Researcher: The target is protein translation factor SUI1 homolog, from Archaea.

Target sequence: MAEICPTCSLPKSLCVCQTIEYEQQRVKIKLESKKWNKIMTIIEGLDKSSIDIEEAASVLKTKCACGGAVKNGLIMLQGDQREKVRKILAELGIPPENLEVI

Starting minibinder: SNKDAELAKKIVREAIDAVEADPKNAKAIVKEYLEKAKAEAGPGMKYMEALIELLRDLIKDIEDFKDTDPKIIASWMADLLENYIAYVEANN

Backbone model:
């Protein structure tokens, strides 16, 4: 029997809900480099999930031993924390295929 | 100019030392050195003008990072201010 997507009611071979959902839930981990080599790691996309973004930021600041803030739904961390963030977010349960390091 | 660069570096080195000695008061210390830089800057002093902008940005960063260990903030600020010194030395 063909599997039917419970969301859109199409056969899964024709369903694009997983593709759309993954794009909407993708977490982007990128650097912002400013004057004087001011490096910040920016984490986008957590505000569109059920994750408590303030708690996630607290965990990240502690485990990375860095400063940071939550602003406009983004987590901002001092320095290049991209690899640490990737590992930590995966440990928190975000599938690695949903994490994009830019 | 050499005078501009040397004044800017002197102020930055003093600010680094002051912040590392008293991390809990970093915001007040940076504000003090911002006022010193503004008082000592003259027309055409591009390094001093850039320093004033940097110090204003640092004050905003300290406000944004309010729940972070002051020693971590102080260390990060010192690294950033050292990068400014390196820029001045490479370009003057």
């Amino acid at each position: 029997m063909a599997e039917i997507c419970p969301t859109c009611s199409l056969p899964k071979s024709l369903c694009v809900c997983q593709t759309i959902e993954y794009e909407q839930q993708r977490v982007k981990i990128k650097l912002e480099s400013k004057k004087w080599n001011k490096i910040m790691t920016i984490i986008e996309g957590l505000d569109k999930s059920s994750i408590d973004i303030e708690e996630a930021a607290s965990v990240l600041k502690t485990k990375c031993a860095c400063g940071g803030a939550v602003k406009n739904g983004l987590i901002m961390l001092q320095g290049d924390q991209r690899e640490k963030v990737r590992k930590i977010l995966a440990e928190l349960g975000i599938p690695p295929e949903n994490l994009e390091v830019i | 100019s050499n005078k501009d660069a040397e004044l800017a570096k002197k102020i930055v080195r003093e600010a680094i030392d002051a912040v590392e000695a008293d991390p809990k008061n970093a915001k007040a210390i940076v504000k003090e050195y911002l006022e010193k830089a503004k008082a000592e800057a003259g027309p055409g002093m591009k390094y001093m003008e850039a320093l004033i902008e940097l110090l204003r940005d640092l004050i905003k960063d300290i406000e944004d990072f309010k729940d972070t260990d002051p020693k971590i903030i102080a260390s990060w600020m010192a690294d950033l201010l050292e990068n400014y010194i390196a820029y001045v030395e490479a370009n003057n």

Modeller: Every structure and binding outcome here is computed rather than measured.

Researcher: The first trial makes binder changes A50L and N83S. Both original residues touch target W36, and N83 hydrogen-bonds to its backbone. Does the pair improve recognition?

Modeller: No, predicted recognition worsens, and no reliable bound arrangement emerges. Serine may be too short for that hydrogen bond, though leucine could also crowd the tryptophan.

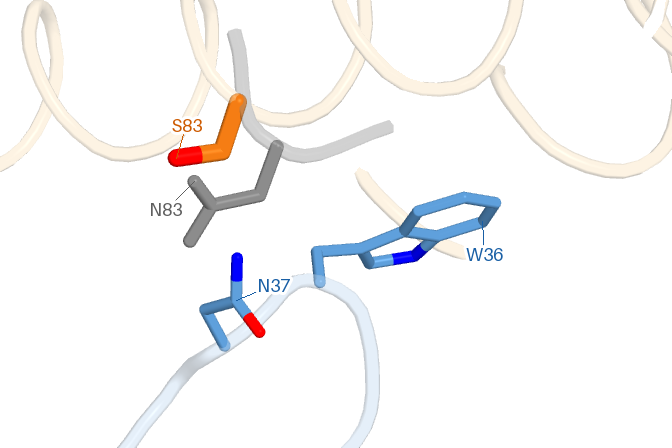
Binder change N83S is shown near target W36 and N37, with the old side chain gray, the new orange and target residues blue. Dashes in these pictures mark polar contacts in a single prediction; some don't hold up in repeat predictions, and the text doesn't count them.

Researcher: Next come F65L and N83E. Binder F65 rests against target M40, G68 and A69, while N83 holds target W36. Would dropping this variant mean missing a better binder?

Modeller: No, predicted binding declines sharply, leaving the contacts uncertain. Leucine may cover the small glycine and alanine less well than a flat ring, and glutamate cannot donate a hydrogen bond as asparagine can.

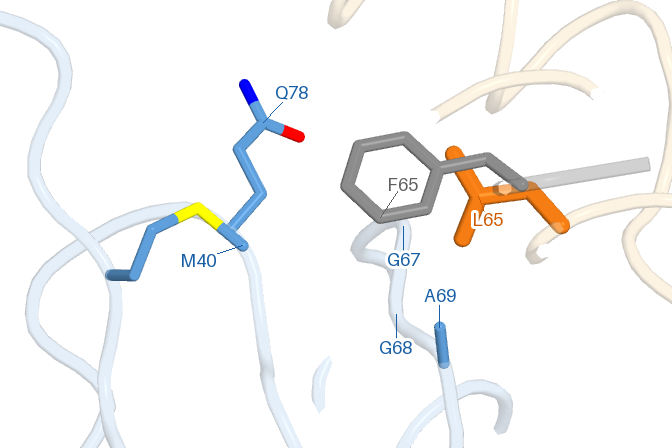
Binder change F65L is shown with target M40, G68 and A69.

Researcher: L81M and E89D alter fourth-helix residues with no consistent target contact. Is this variant tighter or looser than the working design?

Modeller: Neither; predicted affinity is about the same. The replacements also make no lasting contact, which probably explains it. They are not kept.

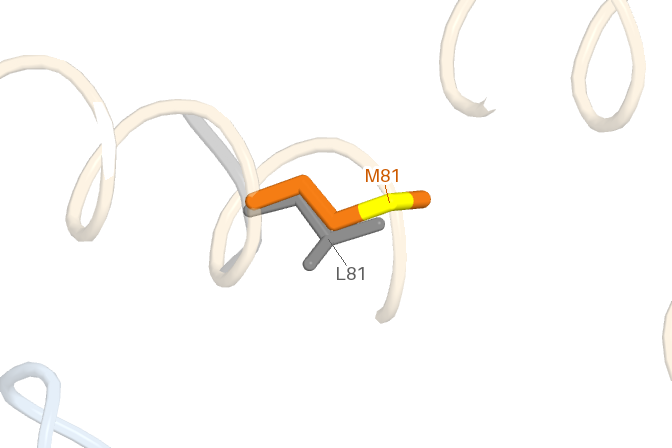
Binder change L81M is shown with no target residue close enough to draw.

Researcher: Binder L54 touches target W36, and binder W76 lies against target K38 and Q78. Do L54E and W76Q improve recognition?

Modeller: No, modelled recognition is far worse, with no dependable placement. Both changes trade hydrophobic surface for polar groups, which probably pack poorly against the target's tryptophan ring and lysine stem.

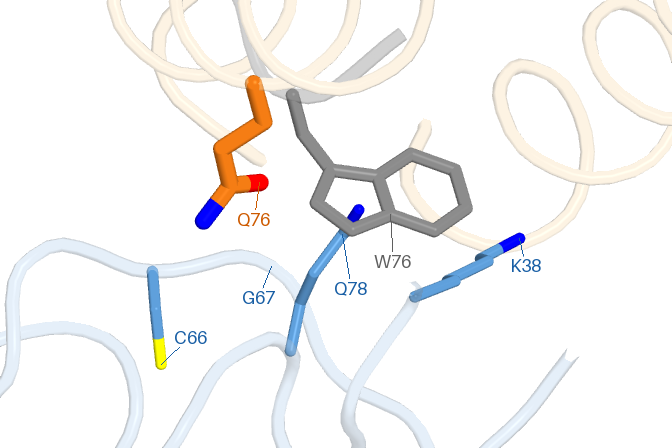
Binder change W76Q appears beside target K38 and Q78.

Researcher: Binder D64 forms a salt bridge with target K71, and binder L80 touches target W36 and K38. Would skipping D64E with L80K lose a better binder?

Modeller: No, expected binding falls steeply, and the complex is unresolved. Glutamate preserves the charge, so I suspect the new lysine, which puts a positive charge near target K38.

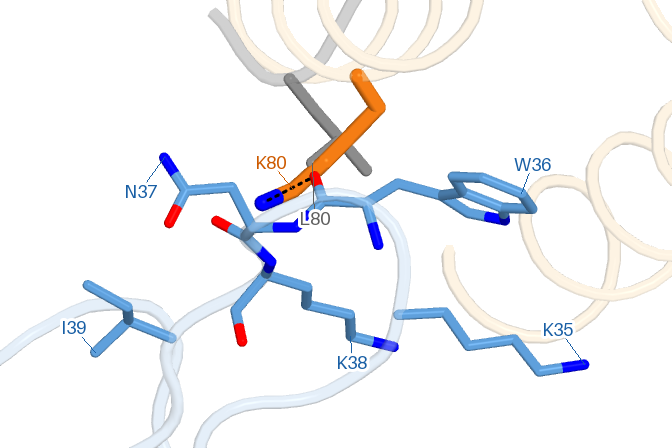
Binder change L80K appears near target W36 and K38.

Researcher: Binder E53 only grazes target K35, while F65 covers target M40, G68 and A69. Is E53D with F65M tighter or looser?

Modeller: Looser, by prediction. D53 has no steady partner, M65 meets target G67 instead, and binder D64 gains contact with target A69. A flexible methionine may be a poor substitute for the broad ring.

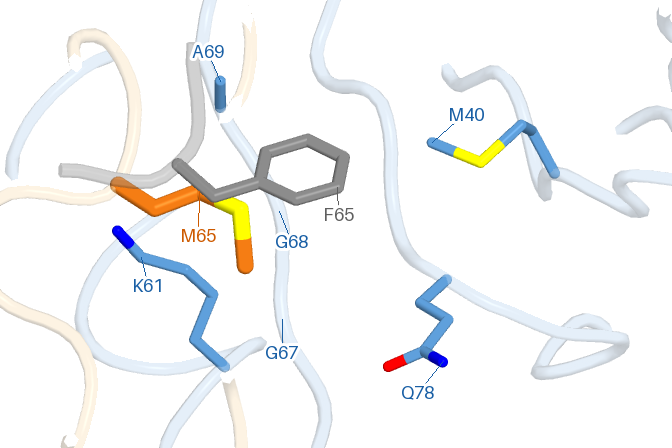
Binder change F65M is shown with target M40, G67, G68 and A69.

Researcher: D64Y replaces the acid paired with target K71, and Y87L replaces a ring touching target W36. Does recognition improve?

Modeller: No, computed recognition worsens greatly. Without a trustworthy bound structure, contacts cannot explain the result or show which change matters.

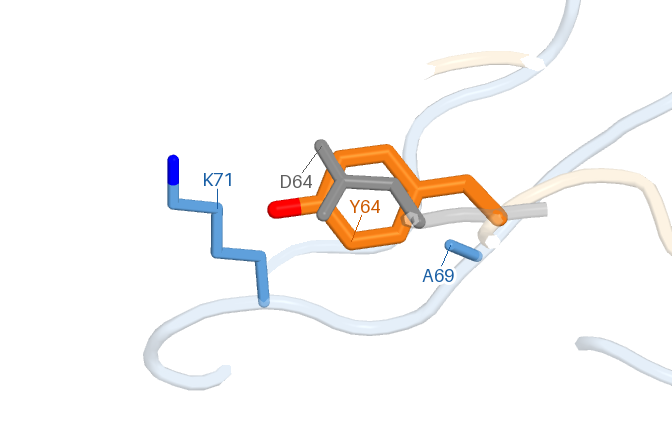
Binder change D64Y appears beside target A69 and K71.

Researcher: L54I alters a contact with target W36, and F65Y alters the ring against target M40, G68 and A69. Would discarding them overlook a better binder?

Modeller: No, predicted binding declines, and the binder's position is uncertain. Both changes are conservative, so perhaps one site fits too closely for different branching or an added hydroxyl.

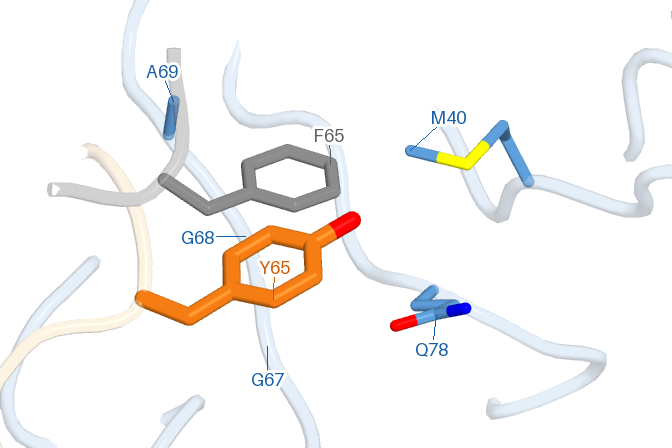
Binder change F65Y appears with target M40, G68 and A69.

Researcher: Binder V12, in the first helix, has no regular target contact; A50, in the third, touches target W36. Is V12A with A50D tighter or looser?

Modeller: Tighter, by prediction, and both changes enter the working design. D50 still touches target W36. Binder D57 gains a salt bridge with target K38, and binder W76 reaches target M40. An acid may suit this lysine-rich stretch, though neither change is tested alone.

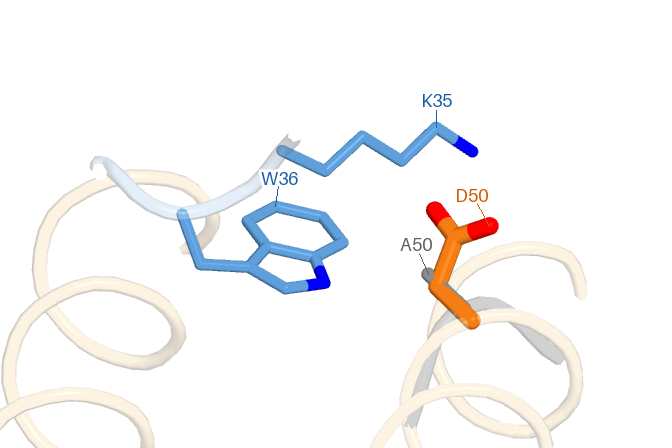
Binder change A50D is shown beside target K35 and W36.

Researcher: Binder D57 and D61 now both form salt bridges with target K38. Do D57I and D61T improve recognition?

Modeller: No, predicted recognition is much poorer, with no convincing bound arrangement. Removing both negative partners of that lysine is the likely cause.

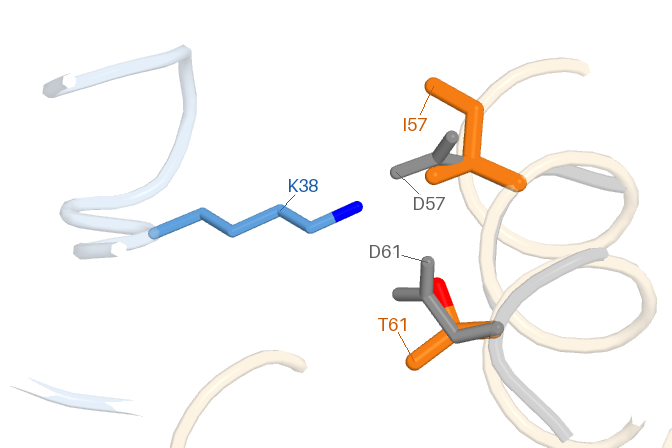
Binder changes D57I and D61T are laid onto the earlier design's pose beside target K38.

Researcher: The binder's own K71 has no stable target contact, while its Y87 touches target W36. Would dropping K71E with Y87I mean missing a better binder?

Modeller: No, expected binding is about the same, so neither is kept. I87 still meets target W36, and binder F65 adds contact with target Q78. Position 87 apparently can manage without a ring.

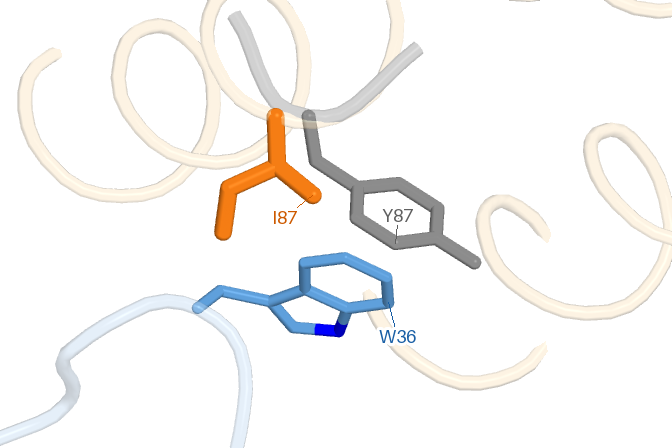
Binder change Y87I appears beside target W36.

Researcher: D50Y and Y87M both replace residues touching target W36. Is the variant tighter or looser?

Modeller: Far looser, by prediction. Y50 keeps that contact, but M87 only brushes the tryptophan and binder N83 stops packing against it. Binder D57 loses its bridge to target K38 and binder W76 loses target M40, although binder E53 gains packing against target K35. A bulky residue at 50 may disturb the wider fit, with methionine possibly contributing.

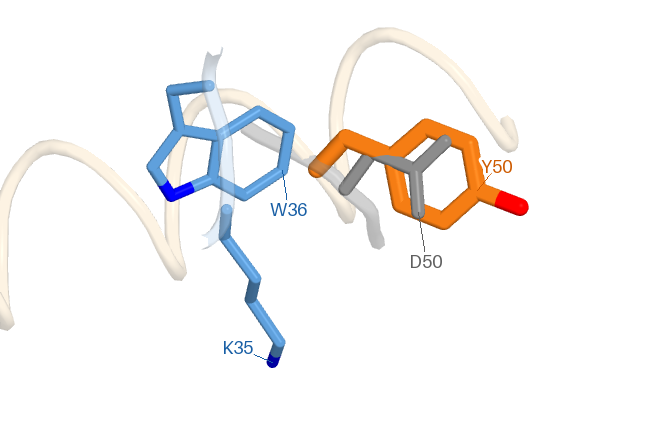
Binder change D50Y is shown with target K35 and W36.

Researcher: Binder L80 sits against target W36 and K38, and N83 bonds to that tryptophan's backbone. Do L80V and N83L improve recognition?

Modeller: No, modelled recognition deteriorates sharply, and the contacts cannot be assigned. Valine has less reach and leucine's side chain cannot hydrogen-bond, so either could loosen the hold on this loop.

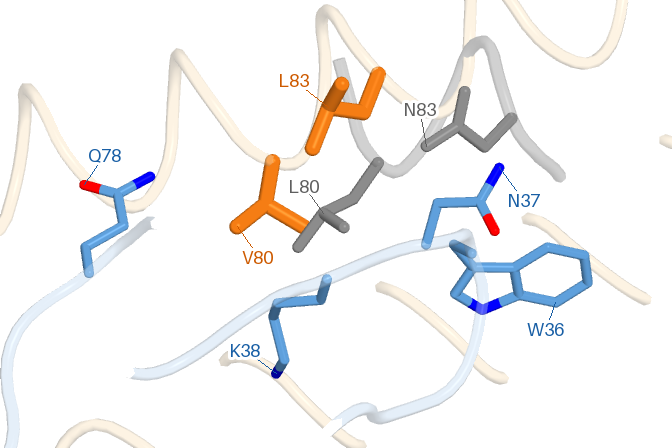
Binder changes L80V and N83L appear near target W36, N37 and K38.

Researcher: Binder E53 now has a salt bridge with target K35, and binder Y84 touches target W36. Would omitting E53K with Y84R lose a better binder?

Modeller: No, predicted binding is far weaker, with no reliable placement. The target's nearby lysines plausibly repel the added positive charges.

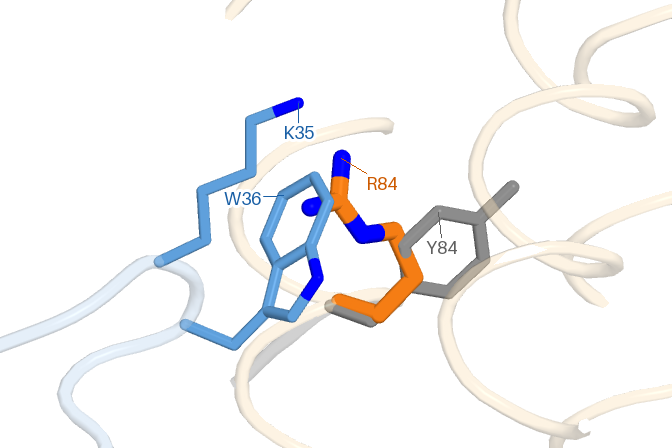
Binder change Y84R is laid onto the earlier design's pose near target K35 and W36.

Researcher: E53P and Y84E replace those same partners of target K35 and W36. Tighter or looser?

Modeller: Much looser in the prediction, and the bound geometry is unclear. Proline removes the salt bridge and may distort the third helix, while glutamate gives up aromatic packing.

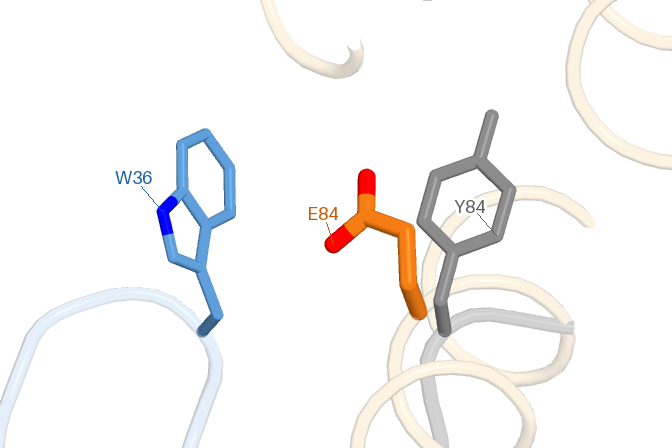
Binder change Y84E is shown beside target W36.

Researcher: Binder D64 touches target K71 and pairs with its charge; binder I73 has no persistent target contact. Do D64I and I73M improve recognition?

Modeller: Yes, predicted recognition improves, and both join the working design. The salt bridge disappears, I64 grazes target A69 and M76, and M73 brushes target Q78. Binder F65 also gains contact with Q78. Extra nonpolar surface may help, but such light contacts do not fully explain the gain.

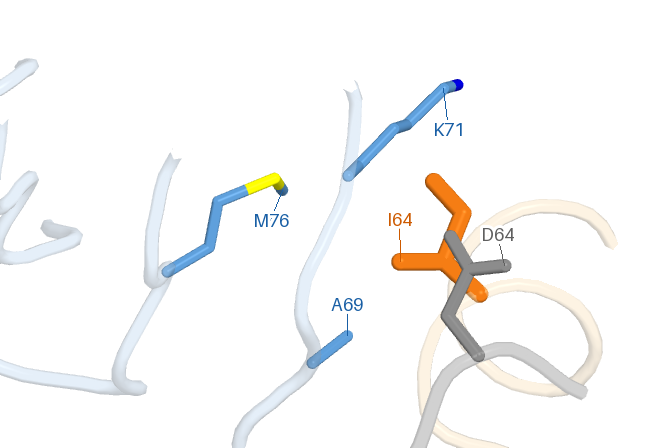
Binder change D64I appears with target A69, K71 and M76.

Researcher: Binder T68, in a loop, touches target G67, and Y84 leans on target W36. Would leaving out T68I with Y84I mean missing a better binder?

Modeller: No, computed binding drops greatly. Both isoleucines keep those partners, and binder F65 adds target M76, so the contacts do not account for it. The tyrosine's broad face or the threonine's hydroxyl may matter.

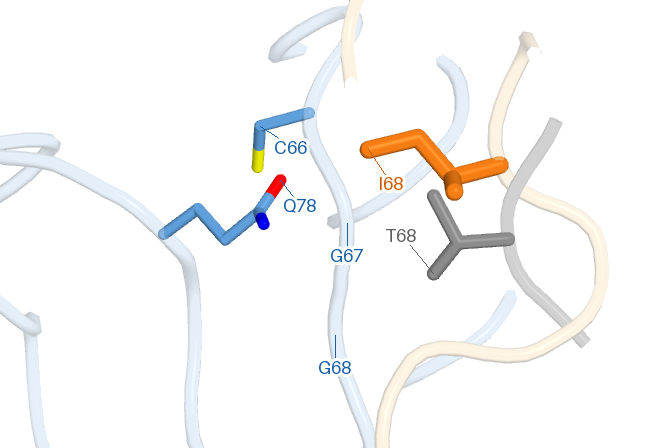
Binder change T68I is shown near target C66, G67 and G68.

Researcher: Binder W76 lies against target K38 and Q78, and N83 hydrogen-bonds to the backbone of target W36. Is W76Y with N83H tighter or looser?

Modeller: Looser, by prediction. Y76 retains only target Q78. H83 touches target W36 and N37, but hydrogen-bonds to N37 instead. Binder D50 also loses a salt bridge it has with target K35 in the working design. The smaller ring at 76 or the redirected hydrogen bond could be responsible.

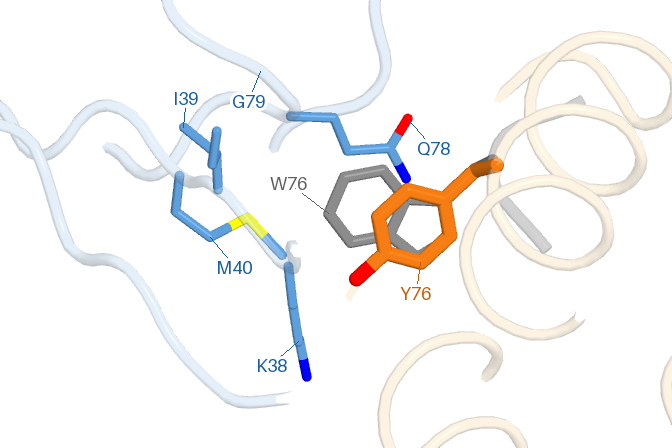
Binder change W76Y appears with target K38, M40 and Q78.

Researcher: Which design ranks best overall?

Modeller: The one carrying V12A, A50D, D64I and I73M. Its predicted binding is far better than the starting design's, and its interface is modelled with confidence.

Final sequence: SNKDAELAKKIAREAIDAVEADPKNAKAIVKEYLEKAKAEAGPGMKYMEDLIELLRDLIKDIEIFKDTDPKIMASWMADLLENYIAYVEANN

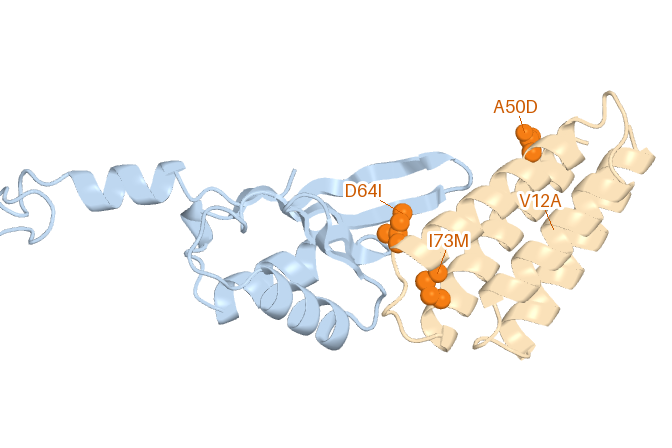
The final complex shows the target in pale blue and the binder in pale orange, with side chains that differ from the start as orange spheres.

Researcher: What does this target want from a binder?

Modeller: The predictions favor hydrophobic side chains around target W36, supplied by binder L54, L80, Y84 and Y87, with N83 hydrogen-bonding to its backbone. Isoleucine appears tolerable at 87. They also favor acids facing the neighboring lysines: binder D50 and E53 for target K35, and binder D61, possibly helped by D57, for target K38.

Aromatic rings cover the adjoining surface, with binder W76 against target K38 and Q78, and binder F65 over target M40, G68, A69 and Q78. Binder T68 and I72 add contacts with target G67 and C66, respectively. The salt bridge to target K71 seems dispensable, since binder position 64 accepts isoleucine.

Because the changes come in pairs, individual preferences remain inferences. Still, the predictions argue against bulky residues at binder position 50, charges replacing the hydrophobic residues around target W36, removal of the acids facing target K35 and K38, and substitutions for binder F65, W76, N83 or Y84.